This site posed a mixed chemical problem. The target, a deaminase, presented a surface built from loops, where greasy side chains (Ile17, Ile41, Val44, Val46, Leu114, Pro115) lay among charged and polar ones (Arg15, Asp39, Lys48, Glu113, Lys116, Asn117). A binder had to cover the greasy patches without leaving the charges unanswered. The sequence used may be only one domain of the protein.

Target sequence: MAARSKSVFTNEAPRPIGPYSQAIVCGDFVFCSGQIGLDPIAGVIVGKTAGEQAERALLNLRAVLNTAGSELSHVVKVTLYLKSMKDFDEVNQVYARHFSDGKPARSTVEVSELPKNALVEIDAIAEVR

The binder was an antibody Fv, a paired heavy and light variable domain. Residues are numbered sequentially along each chain.

Starting design: VH: EVQLQQSGAELVRPGALVKLSCKASGFIFTSSNIHWVKQRPEQGLELIGWIDLWEGVAIYDPKFQDKASITADTSSNTAYLQLSSLTSEDTAVYYCARIADDMEIYWGQGTTLTVSS VL: DIKMTQSPSSMSASLGESVTITCKASRDIKNYLSWYQQKPWKSPKTLIYYSNRLADGVPSRFSGSGSGQDYSLTISSLESDDTATYYCLQYYLQIWTFGSGTKLELK

This is the structural model for those sequences.
Amino acid sequence: MAARSKSVFTNEAPRPIGPYSQAIVCGDFVFCSGQIGLDPIAGVIVGKTAGEQAERALLNLRAVLNTAGSELSHVVKVTLYLKSMKDFDEVNQVYARHFSDGKPARSTVEVSELPKNALVEIDAIAEVR
Amino acid sequence: EVQLQQSGAELVRPGALVKLSCKASGFIFTSSNIHWVKQRPEQGLELIGWIDLWEGVAIYDPKFQDKASITADTSSNTAYLQLSSLTSEDTAVYYCARIADDMEIYWGQGTTLTVSS
Amino acid sequence: DIKMTQSPSSMSASLGESVTITCKASRDIKNYLSWYQQKPWKSPKTLIYYSNRLADGVPSRFSGSGSGQDYSLTISSLESDDTATYYCLQYYLQIWTFGSGTKLELK
Repeated sequence: MAARSKSVFTNEAPRPIGPYSQAIVCGDFVFCSGQIGLDPIAGVIVGKTAGEQAERALLNLRAVLNTAGSELSHVVKVTLYLKSMKDFDEVNQVYARHFSDGKPARSTVEVSELPKNALVEIDAIAEVR
Repeated sequence: EVQLQQSGAELVRPGALVKLSCKASGFIFTSSNIHWVKQRPEQGLELIGWIDLWEGVAIYDPKFQDKASITADTSSNTAYLQLSSLTSEDTAVYYCARIADDMEIYWGQGTTLTVSS
Repeated sequence: DIKMTQSPSSMSASLGESVTITCKASRDIKNYLSWYQQKPWKSPKTLIYYSNRLADGVPSRFSGSGSGQDYSLTISSLESDDTATYYCLQYYLQIWTFGSGTKLELK
């Protein structure tokens, strides 16, 4: 039986260091792993503020989506994970610049801890072109 | 203040095993990666490998895959480099290092290992 | 794997002069290059990171330049304290590679 899903990999987003893929394409959809503000090569968080980290995270997500045959404008669902809800307005301003055309469904939650002590993590589900 | 404090000099016999330590302070340990670097006077600097402290996964230069084991203990904020089947080629200074959030690399003070019969 | 070719291997210069050390990567490393100073019996000290960014506490007479495969470290107005060995490092790949080093001595 042929495989029904396909993993996505690009060097323009952080390489997976654990048991996960950057994204999985299944049917008409791309299911992206959450992204934190990691430099895709050095593998360290860049940026002191949640907004700076959100920008890097969205750039990483865009690179994964482009490789999967999609793009940010085709995202249908986003989840924002915040270390502190005090950072919401800052993160939302950065977010709005990247989703100016389409406005995907969105959940926003505050969490007790994020990988590598990040201030924000963003995941997405998108349509394949 | 960020510090990487390495264990003291070691004098060991060929064929032995040694475990070097690198204790971190001044940053959240699991937010970083720790790299191990070997330096011999005429051979320059070589990366041995590095460990992702959040995932607990080590990545090695193939040249060191069968020589080195990199581990960490998050409860003591300490990374370890274990070297096995020691020979005179393993006589070197060993450094731990980390890339900080500004992309600058910070180094420990180094540990001298001498392998002598 | 990425090879780093550093030159020259050694040089002598006078106080107040300017010197340039080069590193060439075997492929594009996207500015993921650092320069280090190392004095005898000391750990490496970061001078420049990400091709041209000056590390905290490093005098501005140190500067980095370059992109793609070709990178340079320039030390202007040399001081006696600049006697050391200088290394480049590429960290574009998960496995770092270093230049072979440049020994700088002041006359």

In its modelled complex, heavy Trp50, Glu55 and Val57 (CDR-H2) lay against the target's Ile17, and heavy Trp54 covered Glu113 through Lys116. Heavy Asp52 paired with the target's Lys116, and heavy Asp101 (CDR-H3) with its Lys48. Light Tyr32 (CDR-L1) and Tyr92 (CDR-L3) met Ile41. All structures and effects described here were computed, not measured, so whether any design truly binds remains unknown.

The first design carried three heavy-chain mutations: leucine in place of Ser31 (CDR-H1), glutamate in place of Asp52 (CDR-H2) and lysine in place of Ala100 (CDR-H3). Together they were predicted to hurt binding badly, and the working design stayed as it was. Ser31 had rested on the target's Lys116, Asp52 had paired with that lysine while touching Ile17, and Ala100 had only grazed Val44. No reliable placement of the mutated residues emerged. One possible contributor was the new lysine's positive charge, introduced near the target's Lys48.

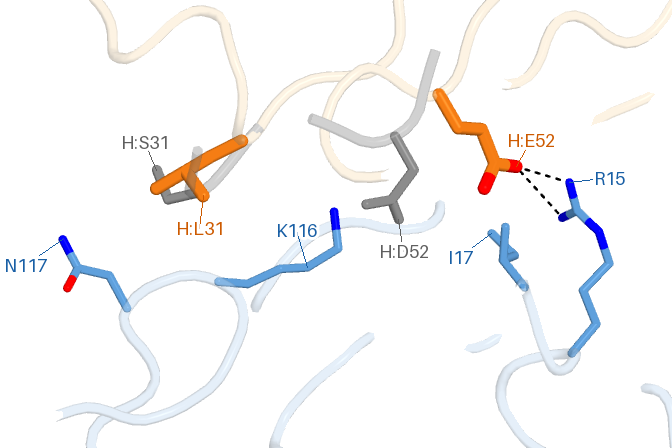
Leucine in place of heavy Ser31 and glutamate in place of heavy Asp52, with the old side chains gray, the new ones orange and the target's Arg15, Ile17, Lys116 and Asn117 blue. Only one of the repeated predictions is pictured each time, with dashes for its possible hydrogen bonds; only those that persist from model to model count as bonds in the text.

The second design combined leucine in place of heavy Ser31, valine in place of heavy Asp101 and lysine in place of light Tyr92. The set was a large predicted loss for binding, and none of it was kept. Asp101 had formed a salt bridge with the target's Lys48, and Tyr92 had lain against Ile41. The new side chains could not be placed with confidence. Valine has no charge to offer Lys48, which may have contributed, but the three mutations were not separated.

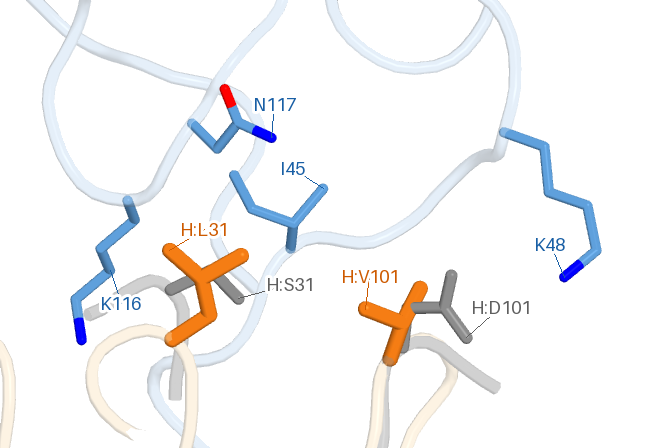
Leucine in place of heavy Ser31 and valine in place of heavy Asp101, near the target's Ile45, Lys48, Lys116 and Asn117.

The third design made one mutation, asparagine in place of heavy Ser32 in CDR-H1. Computationally, the binder carrying it bound favorably compared with the working design, and Asn32 was carried forward. The contacts did not explain the gain: residue 32 only grazed the target's Lys116 both before and after, and nearby heavy Ile28 even lost its contact with Asn117.

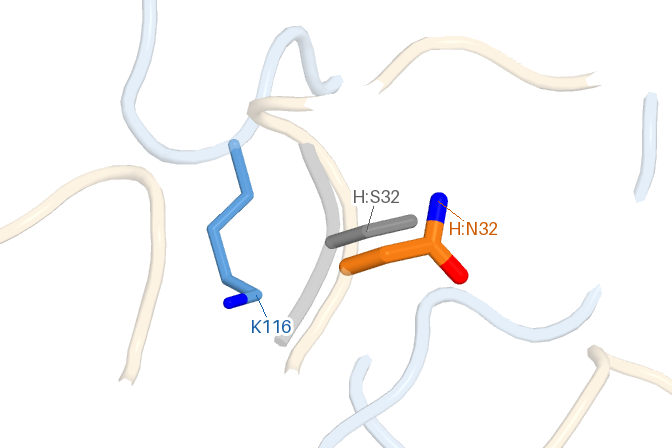
Asparagine in place of heavy Ser32, beside the target's Lys116.

The fourth design placed phenylalanine in place of heavy Met103 in CDR-H3. Its predicted affinity, set against the working design, came out about even, so Met103 stayed. Methionine had covered the target's Asp39 and Ala42; phenylalanine kept both and added Val44. Exchanging one large hydrophobic side chain for another probably preserved most of what mattered here.

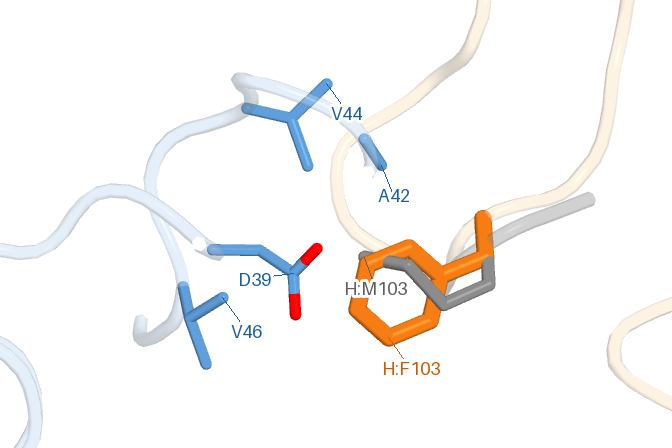
Phenylalanine in place of heavy Met103, near the target's Asp39, Ala42, Val44 and Val46.

The fifth design brought in proline in place of heavy Thr30 (CDR-H1) and, in CDR-L3, asparagine in place of light Tyr91, lysine in place of light Tyr92 and glutamate in place of light Gln94. The prediction for this group was strongly affinity-reducing, and it was dropped. Thr30 had hydrogen-bonded to the target's Asn117, Tyr92 had covered Ile41, Gln94 had lain on Arg15, and Tyr91 had scarcely reached Ile41. The new contacts could not be modelled dependably. Proline's side chain cannot hydrogen-bond as threonine's can, a plausible part of the loss.

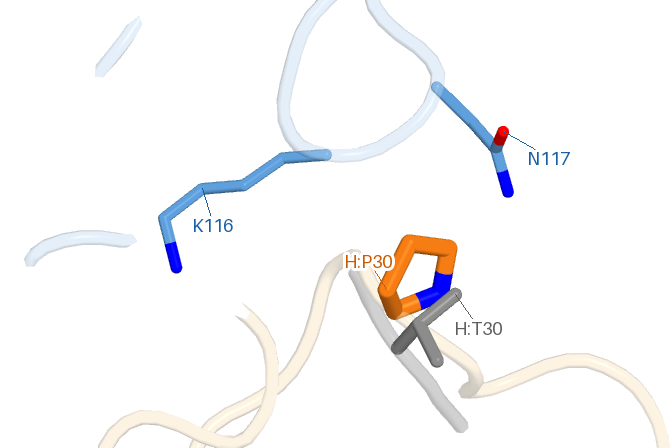
Proline in place of heavy Thr30, near the target's Lys116 and Asn117.

The sixth design joined glutamine in place of heavy Ser31, tyrosine in place of heavy Asn33, serine in place of heavy Asp101 and leucine in place of light Tyr92. This combination was predicted to hurt binding severely, and the working design was unchanged. In that design's model, the Ser31 side chain hydrogen-bonded to the backbone of the target's Lys116 and to Asn117, and Asn33 hydrogen-bonded to Lys116. Asp101 sat only loosely near Lys48, and Tyr92 covered Ile41. No trustworthy pose replaced these contacts. The larger side chains at 31 and 33 may have crowded the site.

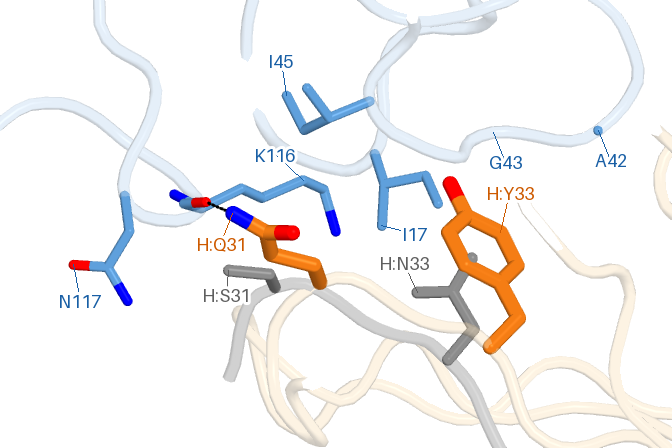
Glutamine in place of heavy Ser31 and tyrosine in place of heavy Asn33, near the target's Ile17, Ala42, Gly43, Ile45, Lys116 and Asn117.

The seventh design had glutamine in place of light Leu93 in CDR-L3. This was predicted to be roughly neutral for binding, and Leu93 was retained. Leucine had only skimmed the target's Arg15, and glutamine made no lasting contact at all. With so little at stake, a small effect was unsurprising.

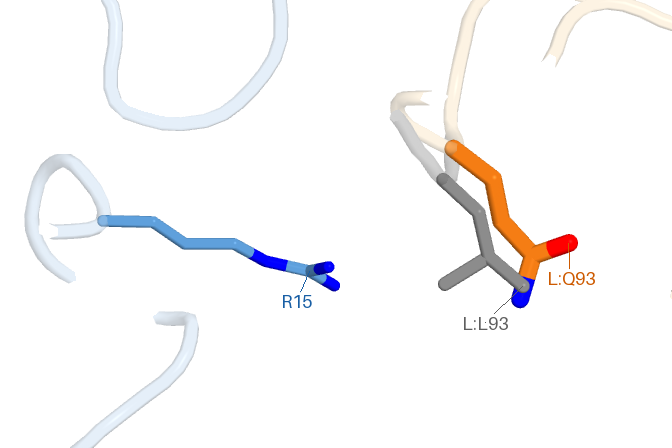
Glutamine in place of light Leu93, near the target's Arg15.

The eighth design tested tyrosine in place of heavy Ser31 by itself. Computationally, the binder carrying it bound far less favorably than the working design, and Ser31 stayed. Serine's hydrogen bonds to the Lys116 backbone and to Asn117 had no confidently modelled successor. Tyrosine also has a hydroxyl group, so its much greater bulk was the likelier difficulty.

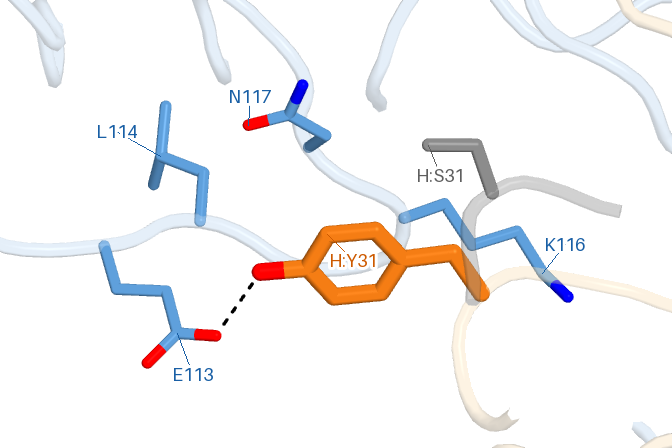
Tyrosine in place of heavy Ser31, near the target's Glu113, Leu114, Lys116 and Asn117.

The ninth design combined glycine in place of heavy Ser31, phenylalanine in place of heavy Trp54, phenylalanine in place of light Tyr92 and histidine in place of light Leu93. Its predicted affinity came out behind that of the working design, and all four mutations were set aside. Gly31 kept only faint contact with Lys116 and Asn117. Phe54 held Pro115 but gave up Leu114 and Lys116, while Phe92 still covered Ile41. His93 lost Leu93's slight touch on Arg15. Elsewhere, heavy Ile28 regained Asn117, but heavy Thr30 lost its hydrogen bond there and light Gln94 left Arg15. The smaller side chains at 31 and 54 plausibly covered less of the target.

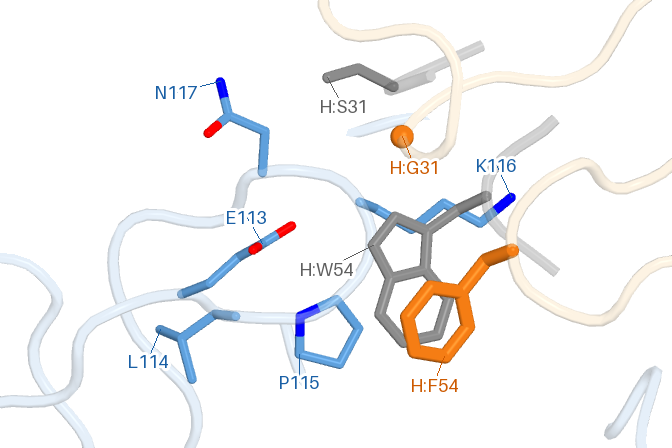
Phenylalanine in place of heavy Trp54 and glycine in place of heavy Ser31, near the target's Glu113, Leu114, Pro115, Lys116 and Asn117.

The tenth design put phenylalanine in three places: for heavy Met103, for light Leu33 (CDR-L1) and for light Tyr91 (CDR-L3). The prediction was affinity-enhancing, and all three entered the working design. Phe103 kept Asp39 and Ala42 and added Val44 and Val46. Phe91 lay on Ala42, where Tyr91 had barely met Ile41, and residue 33 touched nothing on the target in either form. Added hydrophobic cover may have helped. Because the heavy-chain mutation had been about even by itself, the gain probably needed the light-chain mutations, alone or in combination with it.

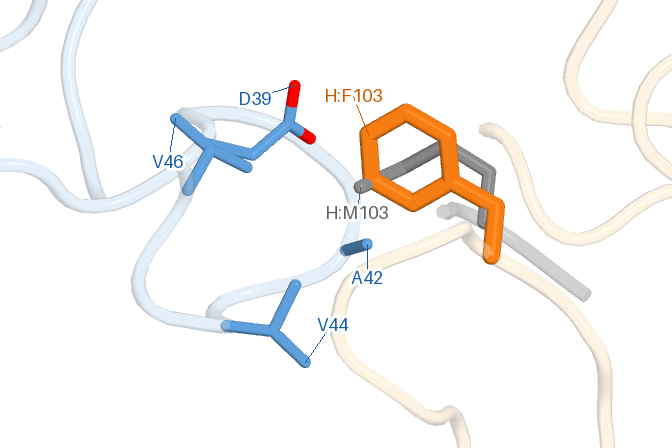
Phenylalanine in place of heavy Met103, near the target's Asp39, Ala42, Val44 and Val46.

The eleventh design carried phenylalanine in place of heavy Glu55, arginine in place of light Tyr32, leucine in place of light Tyr92 and phenylalanine in place of light Leu93. The group was predicted to hurt binding greatly, and it was not kept. Phe55 held Ile17 and gained Pro115, Leu92 still covered Ile41, and Phe93 reached the target's Asn11. Arg32, however, kept Ile41 but lost Tyr32's hydrogen bond and packing with Asp39. In CDR-H3, heavy Ile99 lost Val44, and Phe103 lost Val44 and Val46. The new contacts apparently did not repay that lost hydrophobic cover.

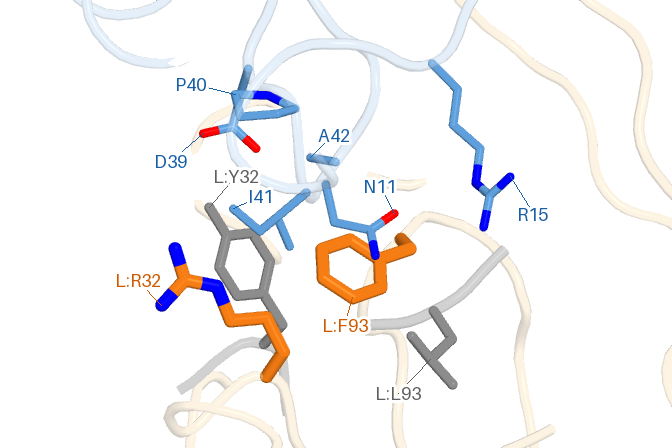
Arginine in place of light Tyr32 and phenylalanine in place of light Leu93, near the target's Asn11, Arg15, Asp39, Pro40, Ile41 and Ala42.

The twelfth design combined isoleucine in place of heavy Val57, valine in place of light Ile29, arginine in place of light Lys30 and aspartate in place of light Leu93. The set was a predicted gain for binding, and all four mutations were carried forward. Ile57 covered the target's Ile17 as valine had. Arg30 formed a salt bridge with Glu12, which Lys30 had not touched; light residues 29 and 93 made no lasting contact before or after. The new charge pair is an attractive explanation, but the four contributions were never separated.

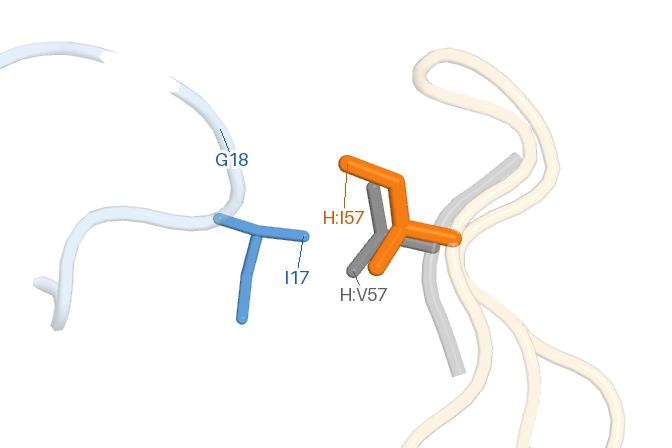
Isoleucine in place of heavy Val57, near the target's Ile17 and Gly18.

The thirteenth design had alanine in place of light Ser51 in CDR-L2. Computationally, the binder carrying it bound about as well as the working design, so Ser51 remained. Neither residue touched the target, which fits the small effect.

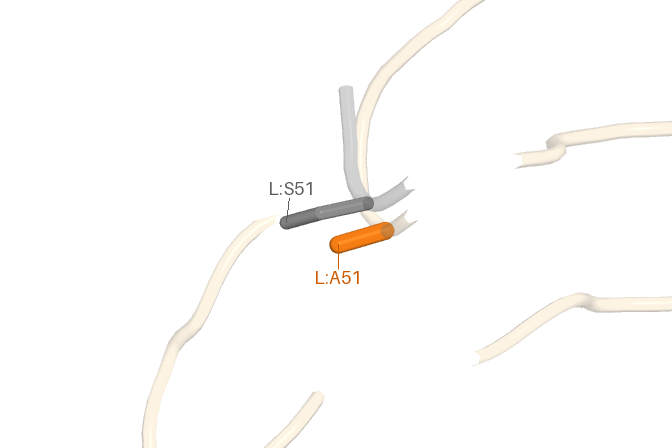
Alanine in place of light Ser51, with no target residue close enough to be drawn.

The fourteenth design put threonine in place of heavy Ser31. Its predicted affinity came out behind that of the working design, and serine was kept. Thr31 still lay against Lys116 and Asn117 but lost serine's hydrogen bonds to them. Nearby, heavy Thr30 and Asn33 lost theirs too, and heavy Trp54 left Leu114. Threonine keeps the hydroxyl, so its extra methyl group may have been enough to disturb a close fit.

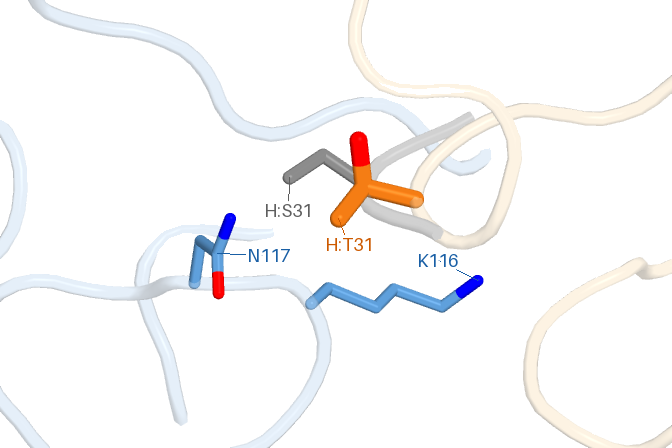
Threonine in place of heavy Ser31, near the target's Lys116 and Asn117.

The best design overall was therefore the one reached with the twelfth set of mutations, predicted to be far better than the start.

Final design: VH: EVQLQQSGAELVRPGALVKLSCKASGFIFTSNNIHWVKQRPEQGLELIGWIDLWEGIAIYDPKFQDKASITADTSSNTAYLQLSSLTSEDTAVYYCARIADDFEIYWGQGTTLTVSS VL: DIKMTQSPSSMSASLGESVTITCKASRDVRNYFSWYQQKPWKSPKTLIYYSNRLADGVPSRFSGSGSGQDYSLTISSLESDDTATYYCLQFYDQIWTFGSGTKLELK

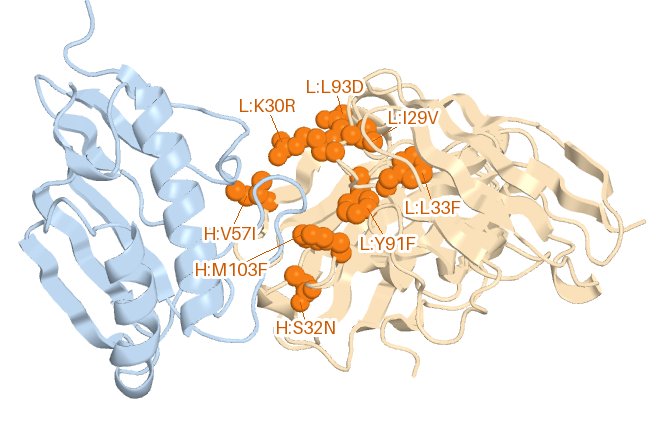
The whole final complex, with the target pale blue, the binder pale orange and the side chains that differ from the start shown as orange spheres.

Taken together, the predictions favored a binder that met this target in three ways. Around Lys116 and Asn117, they favored small, polar heavy Ser31: tyrosine and threonine each lost ground alone, and leucine, glutamine and glycine appeared only in losing groups. Heavy Thr30 and Asn33 supplied further hydrogen bonds, and Asp52 an acidic partner for Lys116, though their replacements were never tested singly.

Over the greasy patches, the predictions favored broad hydrophobic cover. Heavy Trp50 and a branched aliphatic residue at 57 suited Ile17, and heavy Trp54 spanned Glu113 to Lys116. Heavy Phe103 with light Phe91 covered the stretch from Asp39 to Val46, though Phe103 alone brought no clear gain. Light Tyr92 covered Ile41; its replacements by lysine, leucine and phenylalanine all fell in losing groups, so its own weight remains uncertain.

For the charges, an acidic heavy Asp101 suited Lys48, light Tyr32 suited Asp39, and light Arg30 offered a partner for Glu12. The predictions advised against bulk at heavy 31 and, more tentatively, against removing the acid at heavy 101 or trimming heavy Trp54. Light positions 51 and 93 appeared more forgiving, since one mutation at each, tested alone, changed little. Heavy Asn32 was worth keeping, although its contacts did not show why.